# Exploring a nanobody's interface with the RimM PRC barrel

The nanobody studied here covers a largely hydrophobic patch of strands and neighbouring loops, with acidic residues at its rim. This surface belongs to the PRC barrel domain of ribosome maturation factor RimM from Heliobacterium modesticaldum.

Target sequence: PDSYYHFQLEGLSVFTEAGERLGQIEEILETGSNDVYVVRQASPPGEVLIPALKSVVLKVDLAAGTMTVRLPDGL

Starting nanobody: QVQLQESGGGLVQPGGSLRLSCAASGFTTDLDRLSWVRQAPGEGREWVSSIIWFVDLTYYADSVKGRFTIARDNVKNTLYLLMDSLKSDDTAVYYCARSHIMRPTRYDSWGQGTQVTVSS

Structure prediction before any mutation:
């Protein structure tokens, strides 16, 4: 269904709605309210933290190995 | 509105230590990233260190790793920068700044800054 174990999500390639690649999920941090995905890439070096909120995580495609996310407006 | 107020700057000798504080209030979400950013005379702003408030995840610029420690106090809602082994190159105005964790370099709130001077 709509829930995923952490091992299913680790290593997924993360893209924005516009198709920009943000990196791969390397780490999942548990909080009191929601999980946070640590998404990293090496070239160029970068890291983005993605909260596991329905308004942010739009699609998880385990067969394709991808996750699609929505970035905050202009902020 | 997030409000940030730094304190704890001063004059210190090379090799010395100093603790900066940043009182934070008015958080709009639990997704806050707080950062220390410094500006030396005649230079642009340089990112120093960040913490992700609610998960206690920390980051450091290479120039300060092993010498500086970022920390938070949830009870006092205060961010700290513990600076050890200070060098003249660390002389700068130090700012506390906030960004959204998904936009880590888009600082949307700044404190007034606190001066740190490392001189013999």
């Amino acid at each position: 269904p709509d829930s995923y174990y952490h091992f299913q999500l680790e290593g997924l390639s993360v893209f924005t709605e516009a198709g920009e690649r943000l990196g791969q999920i390397e780490e999942i941090l548990e909080t009191g309210s929601n999980d946070v995905y640590v998404v990293r890439q090496a070239s160029p070096p970068g890291e983005v933290l993605i909260p596991a909120l329905k308004s942010v995580v739009l699609k998880v495609d385990l067969a394709a190995g991808t996750m699609t996310v929505r970035l905050p407006d202009g902020l | 509105q997030v409000q940030l107020q730094e304190s704890g700057g001063g004059l210190v000798q090379p090799g010395g230590s100093l603790r900066l504080s940043c009182a934070a209030s008015g958080f709009t979400t639990d997704l806050d990233r707080l950062s220390w950013v410094r500006q030396a005379p005649g230079e642009g702003r340089e990112w120093v260190s960040s913490i992700i408030w609610f998960v206690d995840l920390t980051y450091y610029a290479d120039s300060v790793k092993g010498r500086f420690t970022i920390a938070r106090d949830n009870v006092k809602n205060t961010l700290y920068l513990l600076m050890d082994s200070l060098k003249s190159d660390d002389t700068a105005v130090y700012y506390c700044a906030r960004s959204h964790i998904m936009r880590p370099t888009r600082y949307d709130s700044w404190g007034q800054g606190t001066q740190v001077t490392v001189s013999s």

All structures and effects on binding come from computational prediction, and none has been measured. Residues are numbered sequentially along each chain, without an antibody numbering scheme.

At the start, the binder's CDR1 touches target P51 and L53, and CDR2 covers target L29, T31, E47 and L49. CDR3 reaches from target L49 across to the loop holding target P72 and L75. Every change is made in the binder, and each mutant is compared with the reference, meaning the best design so far.

## 1. I101V+R103L+P104D

In CDR3, I101 rests on target L49 and P51, R103 lies against target P72 and L75, and P104 has no steady partner. Changing all three brings a large predicted loss, with no reliable placement on the target. A shorter side chain at 101 or a more negative loop could be responsible, but the effects cannot be separated.

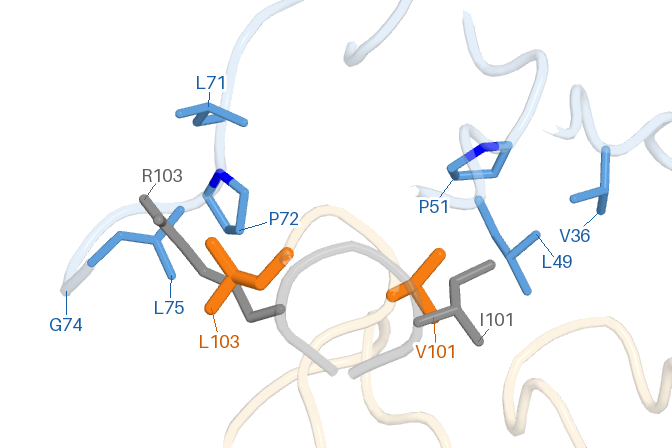
I101V and R103L near target L49, P51, P72 and L75, with old side chains gray, new ones orange and target residues blue. Here and below, any dashes link polar atoms that lie close in one sampled model; a bond that most other predictions lack is treated as absent in the text.

## 2. I52L+Y59Q+M102V

I52 touches target L49, Y59 hydrogen-bonds to target E47, and M102 nestles among target I50, P51, V56, L71 and P72. The mutant ranks far lower, and its docking is uncertain. Both CDR2 and CDR3 are disturbed, so no single change can take the blame.

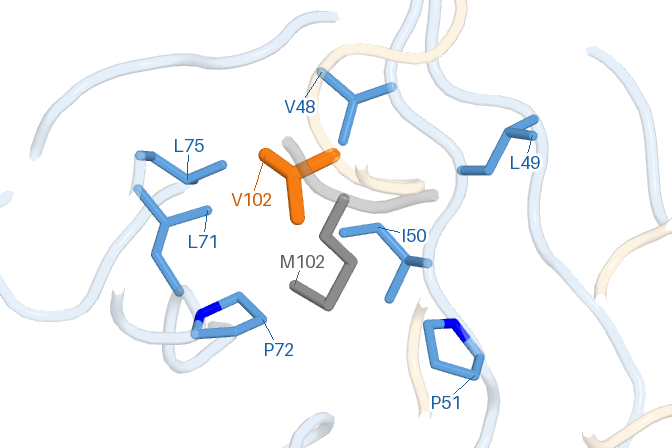
M102V beside target I50, P51, L71 and P72.

## 3. R103I

Isoleucine replaces the arginine lying against target P72 and L75. Predicted binding is essentially unchanged, and the reference stays. I103 meets the same two residues, suggesting that a nonpolar surface is enough for this contact.

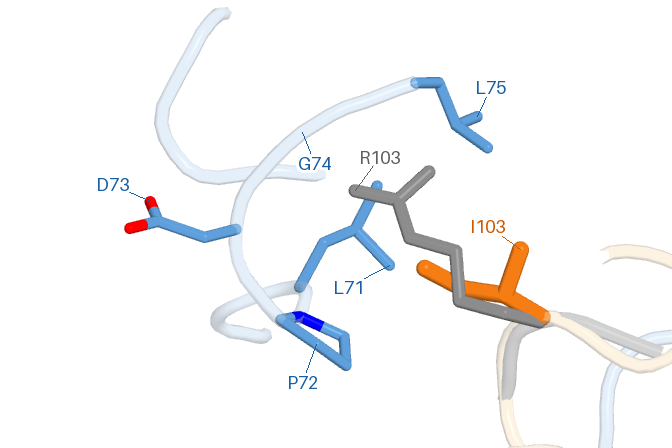
R103I beside target P72 and L75.

## 4. M102E

Glutamate takes the place of the methionine surrounded by target I50, P51, V56, L71 and P72. This is predicted to be severely damaging, and no dependable complex emerges. Burying a negative charge among hydrophobic residues probably costs too much.

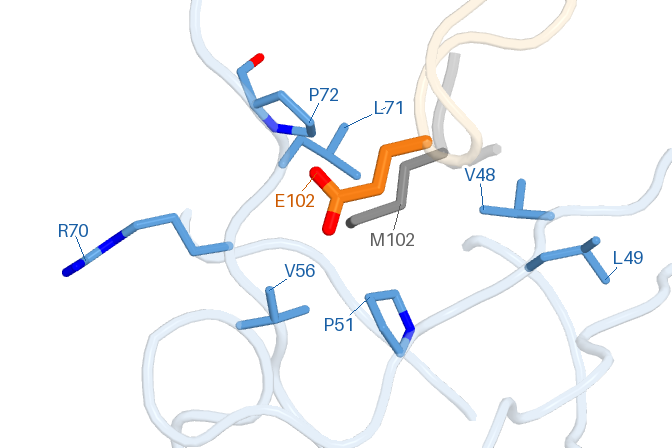
M102E laid onto the earlier design's pose, near target P51, V56, L71 and P72.

## 5. M102V

The same methionine, in the pocket around target I50 and L71, now becomes valine. Predicted affinity decreases sharply, again without a clear binding mode. Hydrophobicity alone seems insufficient: short, branched valine probably lacks methionine's reach and flexibility. This change could by itself account for the loss in mutant 2.

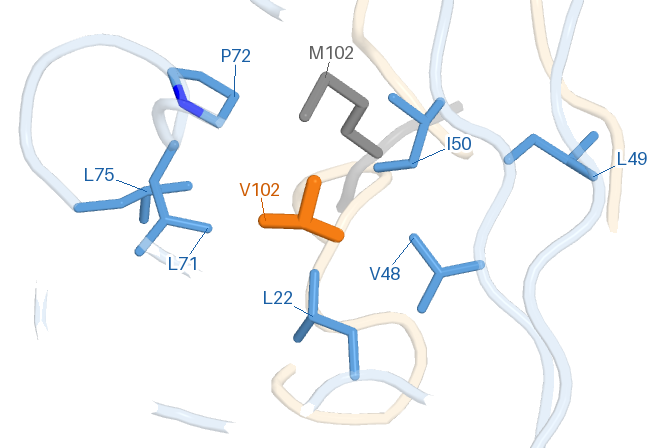
M102V near target L22, I50, L71 and P72.

## 6. L57R

In CDR2, L57 leans on target L29 and L49. Arginine here gives a large predicted gain, and the mutant becomes the reference.

R57 forms salt bridges with target E27 and E47 and lies against target V38. Its long chain and broad, charged tip appear well suited to this acidic rim. Elsewhere, I101 gains a backbone-to-backbone hydrogen bond with target L49, M102 reaches target V69, and R103 forms a salt bridge with target E20, while V55 loosens from target T31.

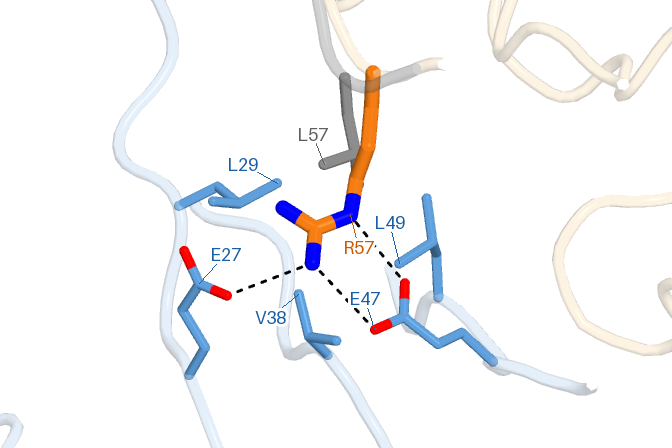
L57R among target E27, L29, V38, E47 and L49.

## 7. R106K

In the new reference, R106 of CDR3 touches target L75. With lysine there, predicted binding is reduced. K106 still meets target L75, but binder H100 no longer does. Since the charge is conserved, arginine's shape may help organize this end of the interface.

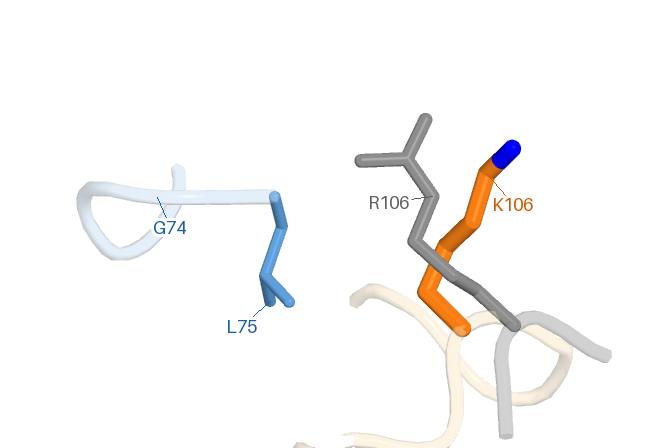
R106K beside target G74 and L75.

## 8. R57W+M102I+P104Y

R57 bridges target E27 and E47, M102 fills the hydrophobic pocket, and P104 now touches target V48. Replacing them ranks far lower and leaves the binder's position unresolved. Tryptophan cannot form salt bridges, and branched isoleucine may share valine's difficulty in the pocket. The tyrosine's contribution is unknown.

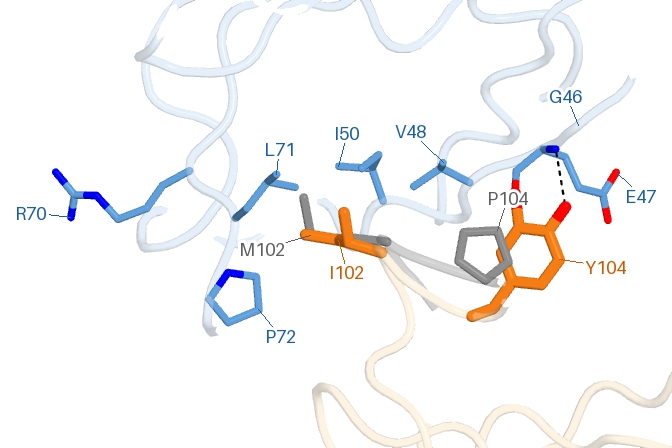
M102I and P104Y near target V48, I50, L71 and P72.

## 9. R57K

Lysine replaces the arginine that contacts target E27, E47 and V38. The predicted loss is large. K57 pairs with target E27 and touches target L29, but the second salt bridge is gone. I101 also loses its backbone hydrogen bond, and H100 leaves target P72 and L75. Lysine's smaller tip apparently cannot span both glutamates.

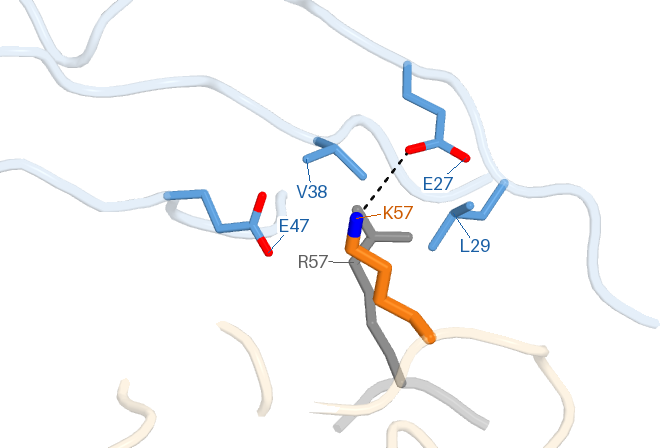
R57K among target E27, L29, V38 and E47.

## 10. F54Y+R57Q+H100Y

F54 rests on target V36, R57 pairs with the two target glutamates, and H100 touches target P72 and L75. Predicted binding is greatly reduced, with no trustworthy docking. Neutral glutamine at 57 is a plausible cause, although either tyrosine may contribute.

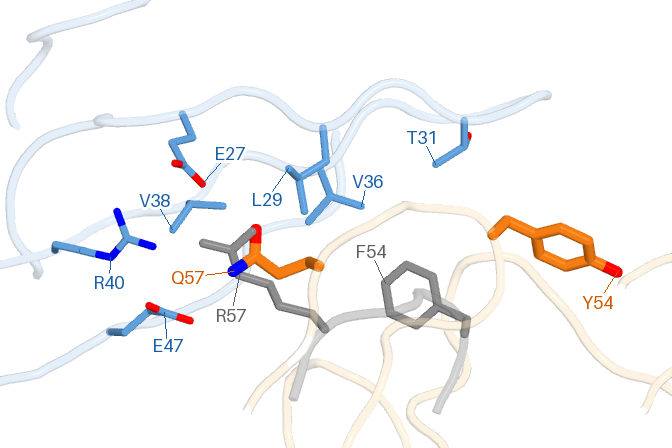
R57Q and F54Y near target E27, T31, V36 and E47.

## 11. L31T+I52Y+I101L

L31 in CDR1 touches target P51, I52 touches target L49, and I101 touches both. This mutant ranks lower. T31 has no steady contact, whereas Y52 and L101 stay on target L49 and the backbone hydrogen bond survives. Neither position 31 nor 101 now covers target P51, which may explain the decline.

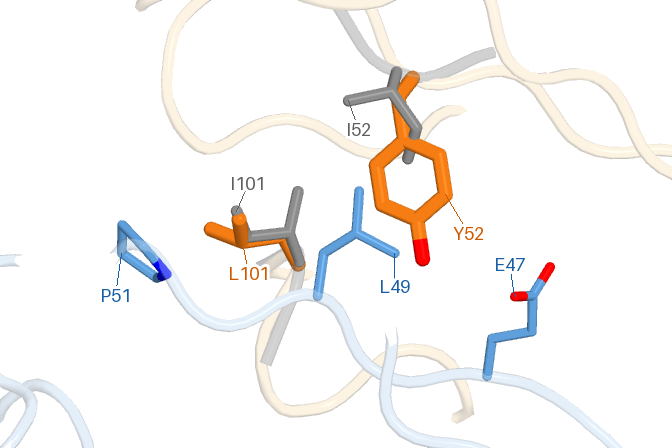
I101L and I52Y near target E47, L49 and P51.

## 12. R57L+H100P+R106S

R57, partner of target E27 and E47, reverts to leucine, while H100 and R106, both against target L75, also change. The combination is predicted to be highly damaging, and the binder finds no convincing position. Undoing L57R probably accounts for much of this, and proline may also distort CDR3.

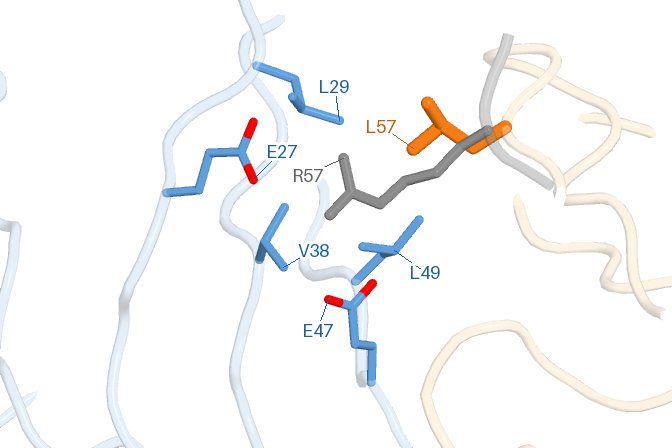
R57L laid onto the earlier design's pose, near target E27, L29, E47 and L49.

## 13. F54L

Leucine replaces the CDR2 phenylalanine resting on target V36. The change is predicted to be tolerated, ranking about level with the reference, and is not carried forward. L54 keeps the same contact, so an aromatic ring seems unnecessary.

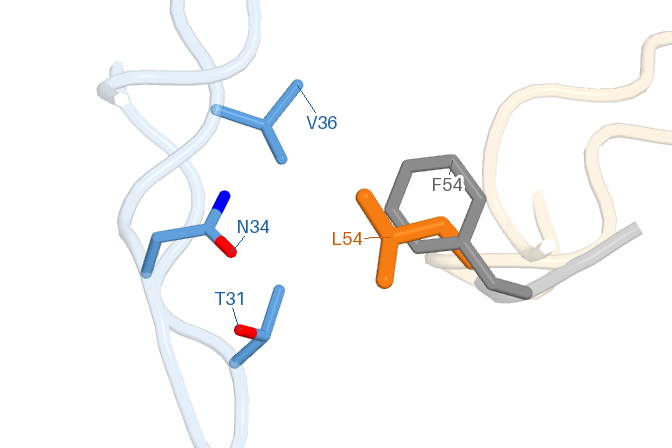
F54L beside target T31, N34 and V36.

## 14. F54W

The same phenylalanine on target V36 becomes tryptophan, and predicted affinity decreases. W54 makes no steady contact. Binder D30 gains a hydrogen bond to target N34, but I101's backbone bond, M102's contact with target V69 and R103's bridge to target E20 all disappear. The larger ring may fit poorly and shift the whole binder.

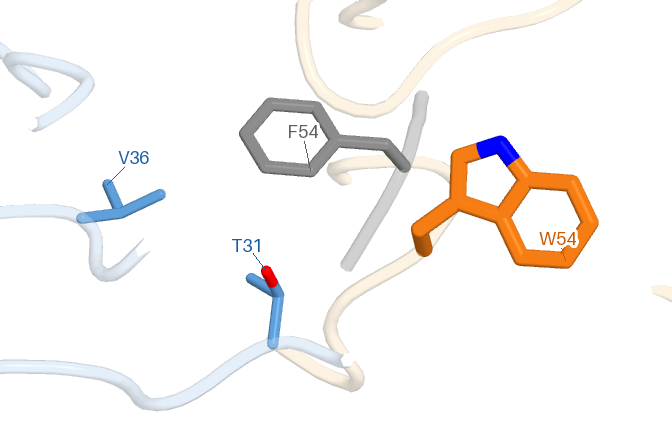
F54W beside target T31 and V36.

## 15. R57K+I101R+R106L

R57 engages target E27 and E47, I101 lies on target L49 and P51, and R106 touches target L75. A large predicted loss follows, with no well-defined complex. R57K is already costly alone, and placing a charge at 101 over nonpolar residues may add to the penalty.

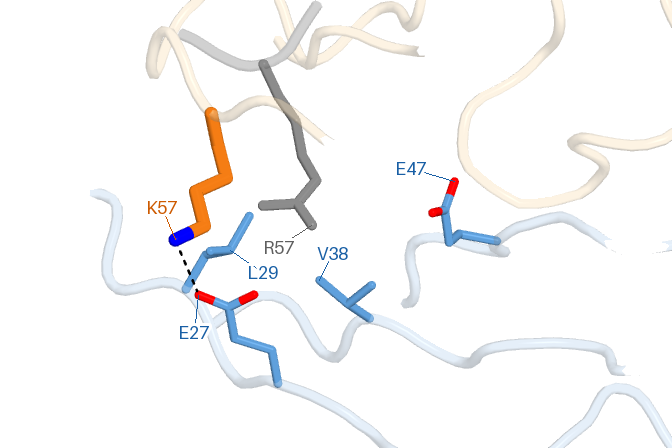
R57K near target E27, V38 and E47.

## 16. F54L+V55T+R103I

F54 contacts target V36, V55 only grazes target T31, and R103 engages target E20 and L75. Together these changes reduce predicted binding.

L54 now touches target L29, V36 and L49, and T55 hydrogen-bonds to target E47. I103 meets target P72 and L75 but forms no salt bridge. Binder L31, R57 and M102 lose target P51, V38 and V69, respectively. F54L and R103I are each tolerated alone, the latter in the starting design, so the cause could be V55T, the lost bridge or the combination.

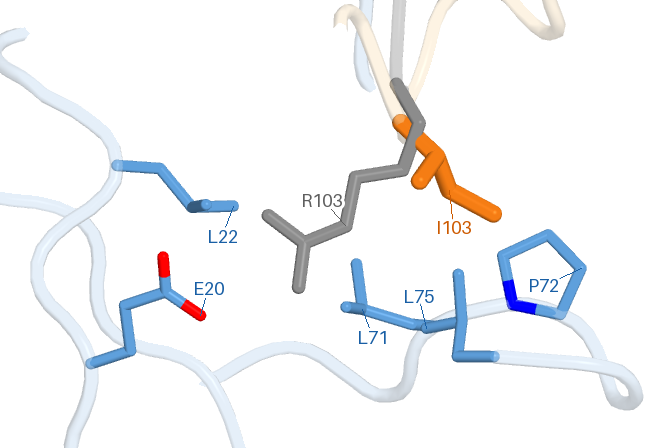
R103I near target E20, P72 and L75.

## 17. R57F

Phenylalanine replaces the arginine that lies against target V38 and bridges target E27 and E47. The mutant ranks far lower and cannot be placed with confidence. As with leucine, a nonpolar side chain probably offers too little to this acidic site.

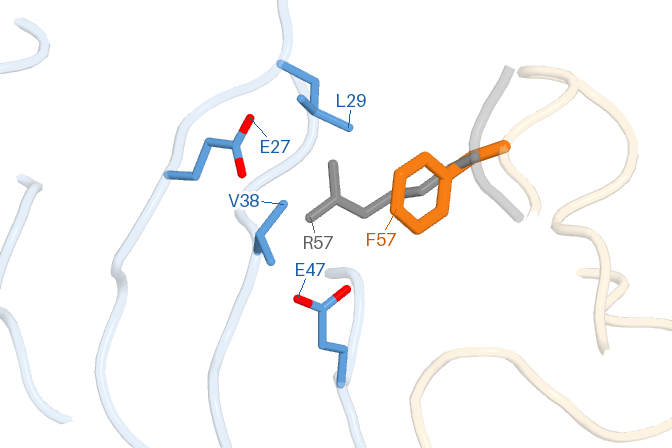
R57F laid onto the earlier design's pose, near target E27, L29, V38 and E47.

## 18. L31Y

Tyrosine replaces the CDR1 leucine touching target P51. Predicted affinity increases, making this the new reference. Y31 lies against target P51 and L53 and hydrogen-bonds to target N34. The likely advantage is a ring that covers nonpolar surface combined with a hydroxyl that can reach a polar neighbour.

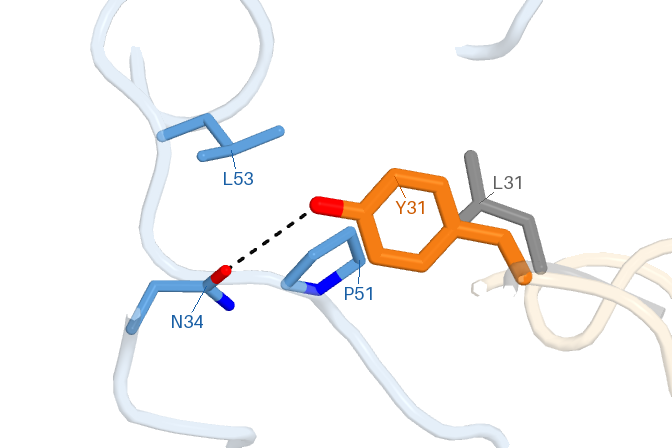
L31Y beside target N34, P51 and L53.

## 19. R33A+I52T+T105L

I52 touches target L49, while R33 in CDR1 and T105 in CDR3 have no steady target contact. The combination is predicted to be advantageous and becomes the reference.

A33 still has no steady partner, and T52 stays on target L49. L105 and the framework residue W47 now both meet target P44 and P45, and V55 reaches target L29. The added nonpolar contact with the two prolines is a plausible explanation, but none of the three changes is tested alone.

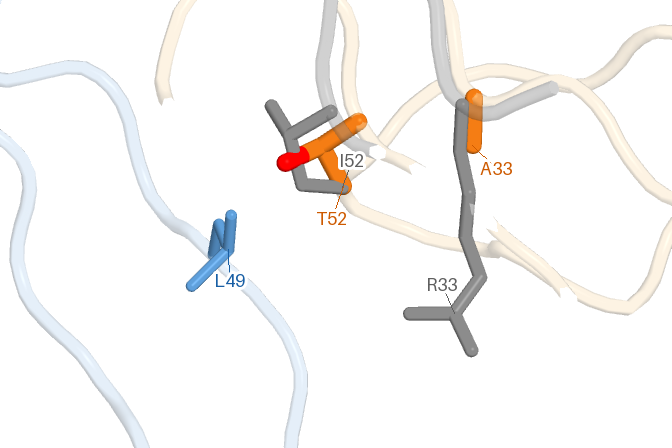
I52T and R33A shown with target L49.

## The resulting design

Mutant 19 is the best design overall and carries L31Y+R33A+I52T+L57R+T105L. It ranks far higher than the starting nanobody, and its interface is predicted with moderate confidence.

Final sequence: QVQLQESGGGLVQPGGSLRLSCAASGFTTDYDALSWVRQAPGEGREWVSSITWFVDRTYYADSVKGRFTIARDNVKNTLYLLMDSLKSDDTAVYYCARSHIMRPLRYDSWGQGTQVTVSS

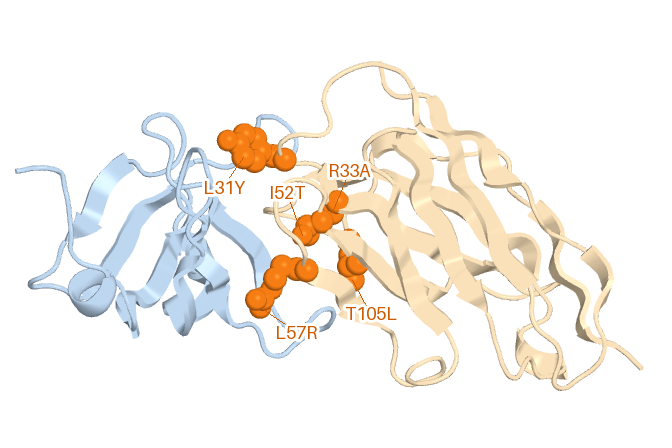
The whole final complex, with the target pale blue, the binder pale orange and side chains that differ from the start as orange spheres.

## What this target wants from a binder

The predictions favor two anchors. Arginine at binder position 57 spans target E27 and E47, and methionine at 102 reaches into the hydrophobic pocket around target I50, V56 and L71. Next to the methionine, I101 bonds to the backbone of target L49.

Around these anchors, the predictions favor tyrosine at 31 facing target N34, P51 and L53, phenylalanine or leucine at 54 against target V36, and arginine over lysine at 106. Binder A33, T52 and L105 are favored as a set, with the leucine covering target P44 and P45. Position 103 accepts isoleucine, at least in the starting design.

The changes to avoid, by the same predictions, are lysine or nonpolar residues at 57, an acidic or short, branched side chain at 102, and tryptophan at 54. At both anchors, matching charge or hydrophobicity appears to be only part of the requirement, and the side chain also needs a suitable reach and shape.